Side-chain replacements in a nanobody against a short chain dehydrogenase

The starting design was a nanobody modelled against a short chain dehydrogenase from Pseudomonadota, on a site formed by a helix, a strand and nearby loops. All structures here were computed, and every change in binding is a prediction rather than a measurement.

Target sequence: MNHSFSSKVAIVTGGGSGIGKEVAARLVEAGAKVVISGRDEAKLHQAAADIDPSGAHVRYHAGDIAKPATATALVERATQDFGGVDILINNAGVFRGGFKPKCNGG

Starting nanobody sequence: QVQLQESGGGLVQPGGSLRLSCAASGDVSSILLMGWYRQSPGKQRELVATILKSGRTNHVYSVKGRFTISRENAKNAWYLQMNSLKPEDTGVYYCHAITEALVISWGQGTQVTVSS

Modelled complex:
Amino acid sequence: MNHSFSSKVAIVTGGGSGIGKEVAARLVEAGAKVVISGRDEAKLHQAAADIDPSGAHVRYHAGDIAKPATATALVERATQDFGGVDILINNAGVFRGGFKPKCNGG
Amino acid sequence: QVQLQESGGGLVQPGGSLRLSCAASGDVSSILLMGWYRQSPGKQRELVATILKSGRTNHVYSVKGRFTISRENAKNAWYLQMNSLKPEDTGVYYCHAITEALVISWGQGTQVTVSS
């Protein structure tokens, strides 16, 4: 059984490629559920399939993270599909304080 | 920025009830989600319940039917009604908000002790 993050839900911005995709994959390997964000829907679709072919642990939402509507959609998706949001990984653009102080549960 | 302050914790006997309150100040209109978490001694902080800006709620299985999250828009306040309390519900309860900027804010926590 997965155990390090098995009850945790994360949002990863910039998760369609590069470092963000790798972070999302490692979270899912550790048992988390993840919503990935980015501007390119096709890359997000492929990244979600690469990370978890079953589709049980990954969702995505395409949008410009600078727009409040994108943040709303990400939080709603994570809450509706996975029950909440424990971890925010801001991998795109300007971060408020950069890396989060700590993951809840880790 | 949002600031959160919990209240309503205390000592209660098994089977009793408590109502926790979370008062929010600052940029309250930016809040997308409010939640309650708890941390029992020696355990990780865990989710208890959430409420979206839309009003949709979710409760974890262990508290369904016993706990209810709610809000009072006029007071910028959120509540956790806790009924049928058990010793395993003992812990520090934190209120939690996520804003439109995708930032988590936490309260300082309020102690709930369920003991005979």

Residues are numbered sequentially along each chain, without an antibody numbering scheme. The nanobody's Leu32 and Leu33 (CDR1) and Leu52 (CDR2) lay along the target helix, between them covering Ala71, Thr72, Val75 and Thr79. In CDR3, Ile98 rested on target Val85, Leu102 on Ile65, Ala71 and Leu88, and Ile104 on Leu88. Framework Tyr37 hydrogen-bonded to target Asp86 and the Val85 backbone. Each mutant was made from the best design so far and compared with it.

The first mutant, Ile98→Tyr in CDR3, was expected to hurt binding. Isoleucine had packed against target Val85, whereas the tyrosine mutant could not be placed reliably. A long, polar-tipped ring may suit this spot less well than a compact hydrocarbon.

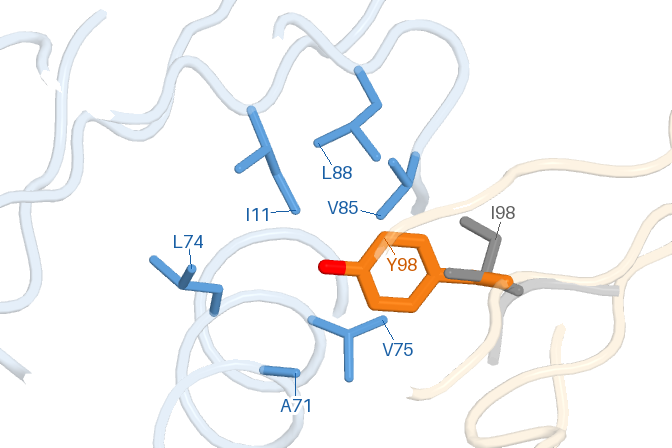
Ile98→Tyr near target Val75, Val85 and Leu88, with the old side chain gray, the new one orange and target residues blue. These views use one predicted model apiece and draw its polar contacts as dashes; the text follows the consensus of the predictions, so the two can differ.

With Leu32→Phe and Leu52→Tyr together, predicted affinity fell. The leucines had covered the target helix from Ala71 to Thr79, and with rings in their place no dependable binding mode emerged. Either replacement could have been responsible.

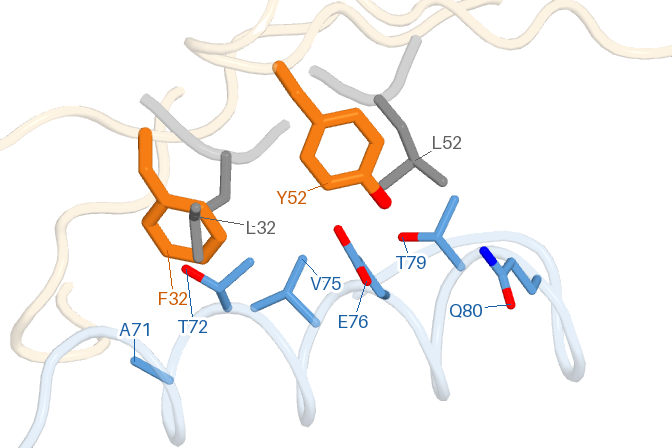
Leu32→Phe and Leu52→Tyr beside target Ala71, Thr72, Val75 and Thr79.

Pairing Leu32→Phe with Ile98→Arg was also expected to hurt, and the complex was again uncertain. Phenylalanine may have crowded the helix, or arginine may have brought an unwelcome charge to target Val85. The starting design remained the best so far.

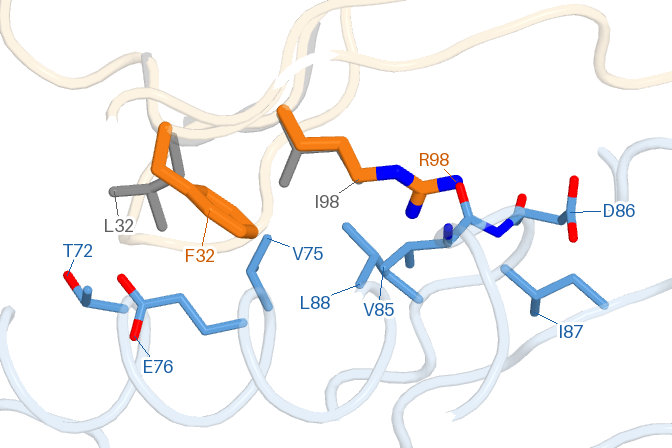
Leu32→Phe and Ile98→Arg, laid onto the earlier design's pose, near target Thr72, Val75 and Val85.

Leu33→Gln with Ile104→Leu raised predicted affinity, and both were carried forward. Gln33 still packed on target Val75 but now hydrogen-bonded to Thr79, a natural pairing of amide and hydroxyl. Leu104 kept the contact with target Leu88. This mutant could not apportion the gain between them.

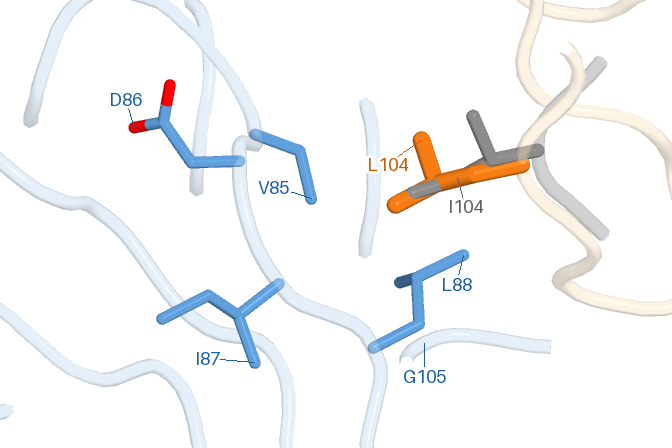
Ile104→Leu beside target Val85, Asp86, Ile87 and Leu88.

Predicted affinity fell sharply for Gln33→Glu with Val103→Leu, which left the nanobody without a well-defined position. Glutamate would put a charge against target Val75 and could not donate a hydrogen bond to Thr79. That was a plausible cause, since Val103 had only grazed target Leu88, but it was not isolated.

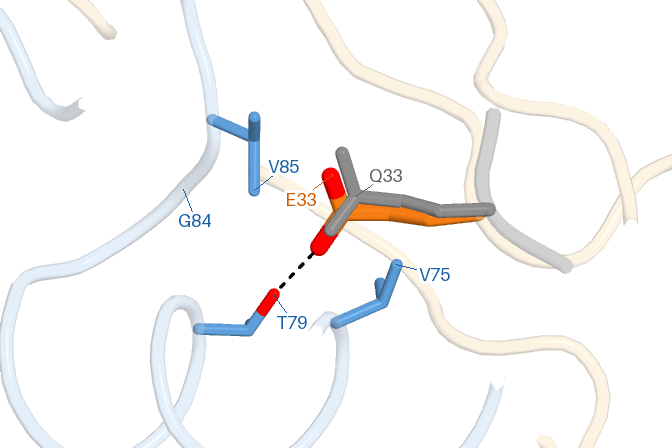
Gln33→Glu near target Val75, Thr79 and Val85.

Leu102→Thr alone was expected to hurt badly. Leucine had nestled among target Ile65, Ala71 and Leu88 while its backbone hydrogen-bonded to Asn90. No trustworthy complex was found with threonine, probably because it is too short and polar for that hydrophobic patch.

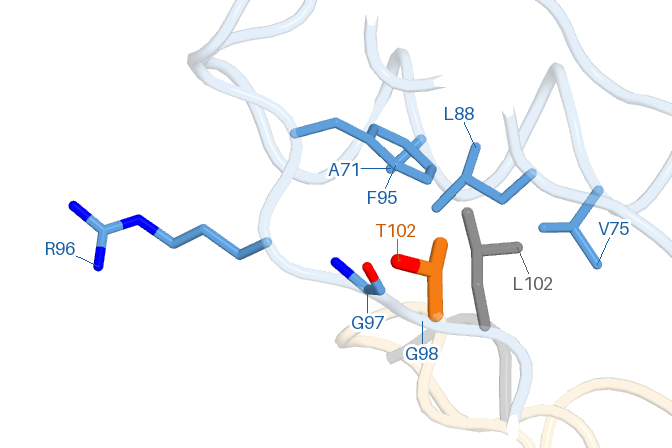
Leu102→Thr near target Ala71, Val75 and Leu88.

For Leu52→Phe, predicted affinity rose, making this the best design so far. Leucine had touched target Glu76 and Thr79, while the ring lay on Val75 and Glu76, perhaps covering the helix's nonpolar surface better. Elsewhere, nanobody Gln44 and His96 gained hydrogen bonds to the backbones of target Ser6 and Val85, respectively. These came despite Tyr37 losing its packing on target Asp86 and Arg45 approaching the like-charged target Lys8.

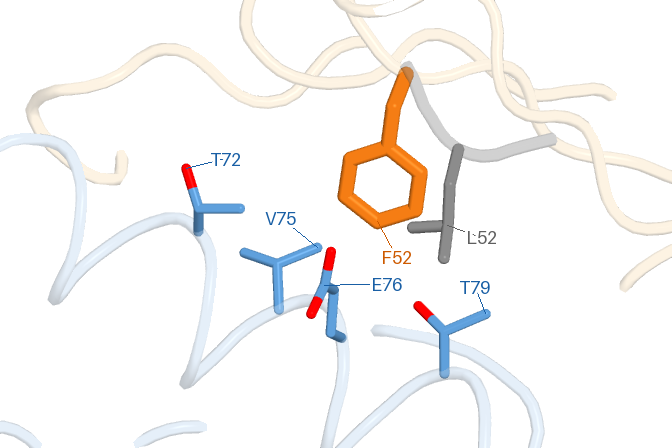
Leu52→Phe against target Val75, Glu76 and Thr79.

Asn58→Tyr with Leu102→Met left predicted affinity about level and was not kept. Tyr58 packed on target Thr79, which asparagine had hardly reached. Met102 extended to target Ile11 and Leu74, and Ile98 picked up Leu88. The hydrogen bond from Gln33 to target Thr79 disappeared, possibly offsetting the added packing.

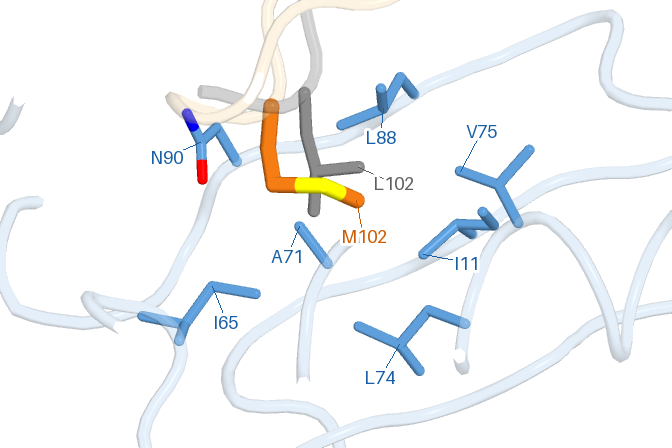
Leu102→Met among target Ile11, Ile65, Ala71, Leu74 and Leu88.

Leu32→Pro brought a large fall in predicted affinity. Leucine had sat on target Ala71, Thr72 and Val75, and the proline mutant had no reliable placement. Proline offers less reach and constrains the backbone, so it may have both removed packing and distorted CDR1.

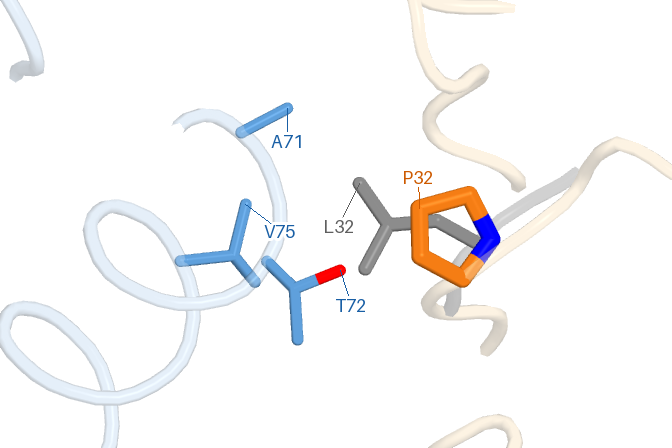
Leu32→Pro beside target Ala71, Thr72 and Val75.

Combining Thr50→Ser with Leu102→Met was expected to help, and both replacements were retained. CDR2 position 50 only brushed target Thr79 with either residue. The long, flexible methionine added target Ile11, Leu74 and Val75 to the leucine's packing partners and hydrogen-bonded to Asn90 through its backbone. Fuller packing may have contributed, although methionine had brought no net gain alongside Tyr58.

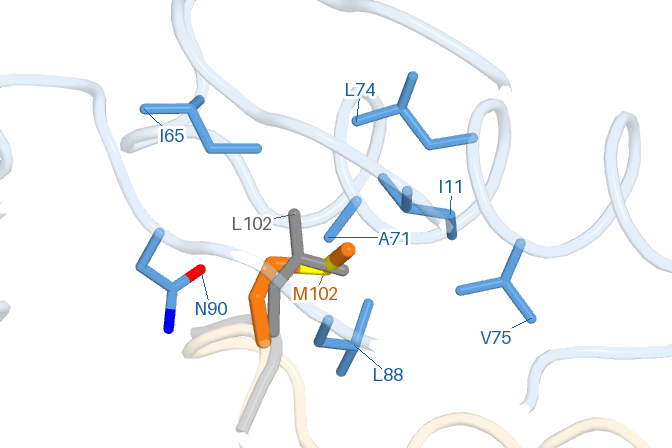
Leu102→Met with target Ile11, Ile65, Leu74, Val75, Leu88 and Asn90.

When Leu104→Ile restored the original residue, predicted affinity dropped steeply. Isoleucine kept target Val85, Asp86 and Leu88 and added Ile87, while Phe52 gained Thr79, so the contacts did not explain the loss. Branching close to the backbone may fit less comfortably here. Leu104 stayed.

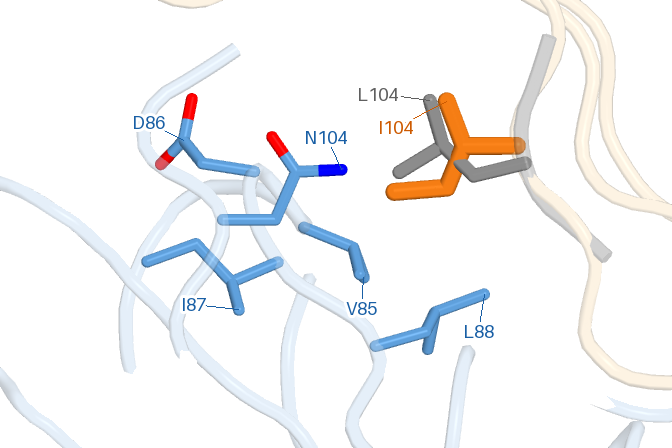
Leu104→Ile along target Val85, Asp86, Ile87 and Leu88.

The mutant carrying Arg56→Glu, Asn58→Leu, Ile98→Phe and Val103→Pro was expected to hurt greatly. The nanobody adopted a different pose. Position 56 exchanged a salt bridge with target Glu76 for a hydrogen bond to Ser4, and Leu58 landed on Val23, Arg26 and Leu27. Phe98 lay along target Val85 to Leu88 without reaching Val75, and Pro103 made no lasting contact. Repulsion from Glu76 or a proline kink in CDR3 could have driven the shift.

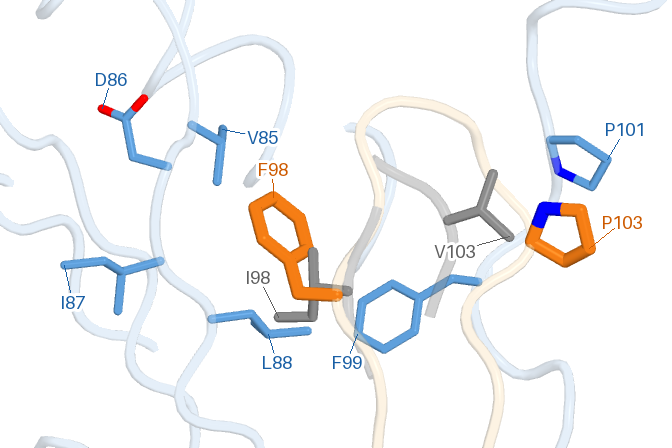
Ile98→Phe and Val103→Pro near target Val85 to Leu88, with the old binder laid onto the new pose.

Predicted affinity also fell a long way with Phe52→Asn, Arg56→His, Val103→Thr and Leu104→Trp. These removed the ring on target Val75 and the arginine paired with Glu76, and put a very bulky side chain where leucine had met Leu88. The modelled complex was too uncertain to single out a cause.

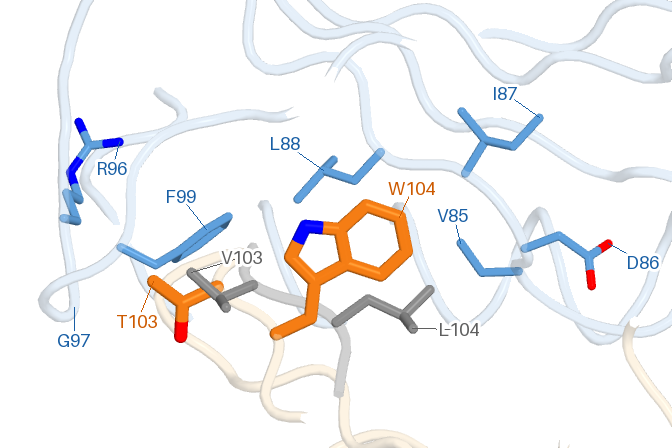
Leu104→Trp and Val103→Thr near target Val85, Asp86, Ile87 and Leu88.

Arg56→Thr, Ala101→Gln, Met102→Leu and Val103→Ser together raised predicted affinity and became the best design so far. Thr56 gave up the salt bridge to target Glu76, and Leu102 drew back to Ile65, Ala71 and Leu88, keeping its backbone bond to Asn90. Gln101 and Ser103 stayed at the fringe, where polar side chains may be better suited to the solvent. Framework Leu47 gained packing on target Gly84. The contacts offered little explanation, but neither the salt bridge nor methionine was indispensable.

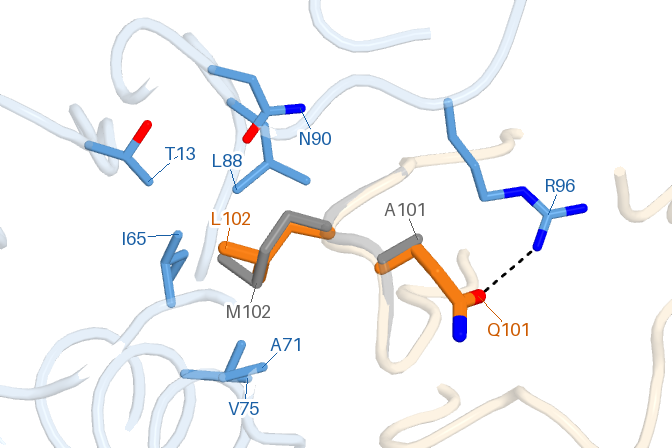
Met102→Leu and Ala101→Gln near target Ile65, Ala71, Leu88 and Asn90.

Asp27→Tyr with Phe52→Leu was expected to hurt considerably. CDR1 position 27 had no persistent target contact either way, while Leu52 traded target Val75 for Thr79. Leu47, Ile98 and Leu104 lost their packing on target Gly84, Val75 and Val85, respectively, although Tyr37 regained Asp86 and the Arg45 backbone bonded to Lys8. Given the earlier gain from Phe52 alone, removing the ring was the likelier cause.

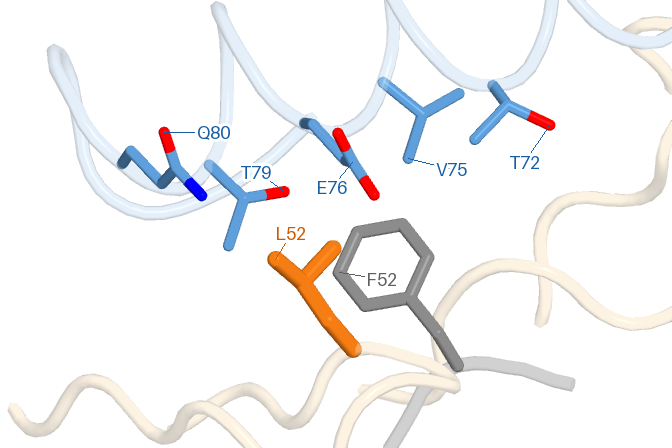
Phe52→Leu beside target Val75, Glu76 and Thr79.

Asn58→Tyr on its own made no appreciable difference to predicted affinity, so asparagine stayed. The ring again packed on target Thr79, suggesting that extra contact at this end of the helix was worth little.

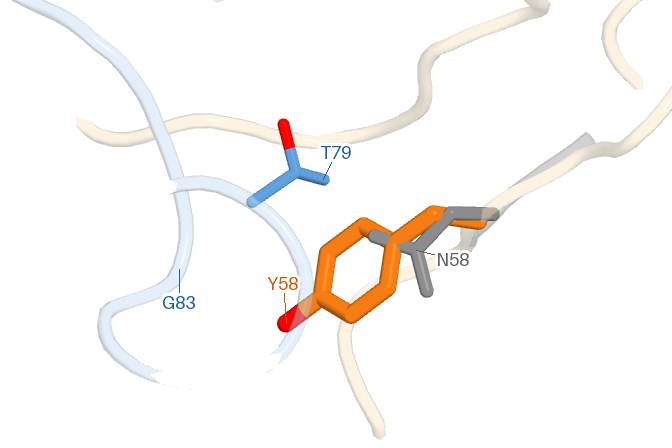
Asn58→Tyr near target Thr79 and Gly83.

With Leu32→Ile, Ser50→Thr, Gln101→Asn and Leu104→Ile, predicted affinity fell. Ile32 lost target Thr72, Leu47 lost Gly84, and positions 50 and 101 remained marginal. Ile104 again added target Ile87. Its earlier cost as a lone replacement made it a suspect, though the others may have shared the blame.

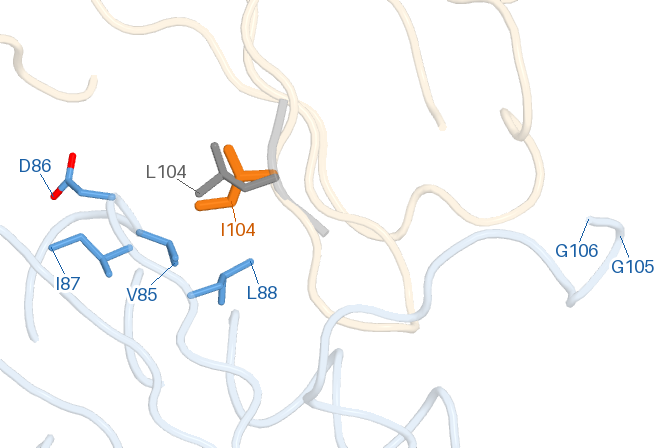
Leu104→Ile beside target Val85, Asp86, Ile87 and Leu88.

Ser50→Leu, His96→Tyr, Ile98→Gly and Leu102→Met were together expected to hurt severely, and no credible pose resulted. Glycine removed the side chain that had packed on target Val75 and Val85, while tyrosine displaced the histidine bonded to the Val85 backbone. Those losses, or added bulk at position 50, seemed likelier causes than the previously tolerated methionine.

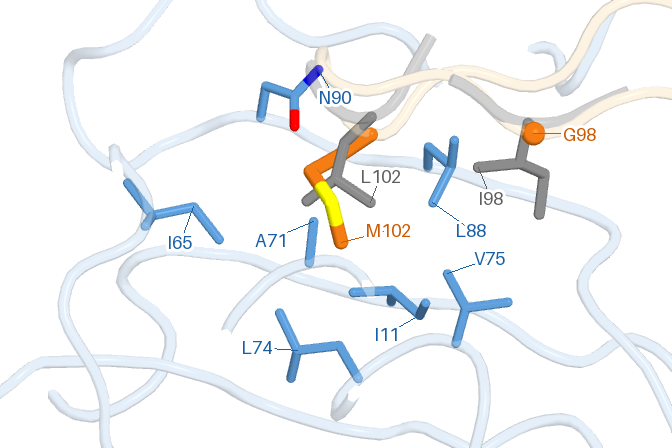
Leu102→Met and Ile98→Gly, laid onto the earlier design's pose, near target Ile65, Ala71, Val75 and Leu88.

The best design overall was the mutant that introduced Thr56, Gln101 and Ser103 and restored Leu102. It also carried Gln33, Ser50, Phe52 and Leu104 from earlier steps. Its predicted affinity was far above that of the start, and its interface was modelled with confidence.

Final nanobody sequence: QVQLQESGGGLVQPGGSLRLSCAASGDVSSILQMGWYRQSPGKQRELVASIFKSGTTNHVYSVKGRFTISRENAKNAWYLQMNSLKPEDTGVYYCHAITEQLSLSWGQGTQVTVSS

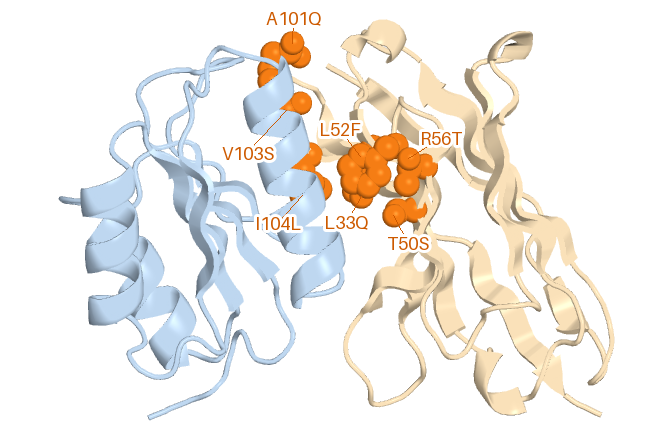
The final complex, with the target pale blue, the nanobody pale orange and side chains that differ from the start as orange spheres.

The predictions favored well-fitted hydrophobic side chains over the target's Ile65, Ala71, Val75, Val85 and Leu88. On the nanobody, that meant leucine at 32, phenylalanine at 52, isoleucine at 98, leucine or methionine at 102, and leucine at 104. The preferred model surrounded this core with hydrogen bonds: Gln33 to target Thr79, Tyr37 and His96 to the Val85 backbone, Gln44 to Ser6 and Ser7, and the Leu102 backbone to Asn90. Positions 56, 101 and 103 accepted neutral polar residues.

The clearest replacements to avoid, each unfavorable alone in the predictions, were proline at 32, tyrosine at 98, threonine at 102 and isoleucine at 104. Phenylalanine at 32, charge at 33 or 98, glycine at 98 and tryptophan at 104 were suspect, but appeared only in combinations. Added contact was not enough for a predicted gain, and the shape of the side chains in the hydrophobic core appeared to matter more.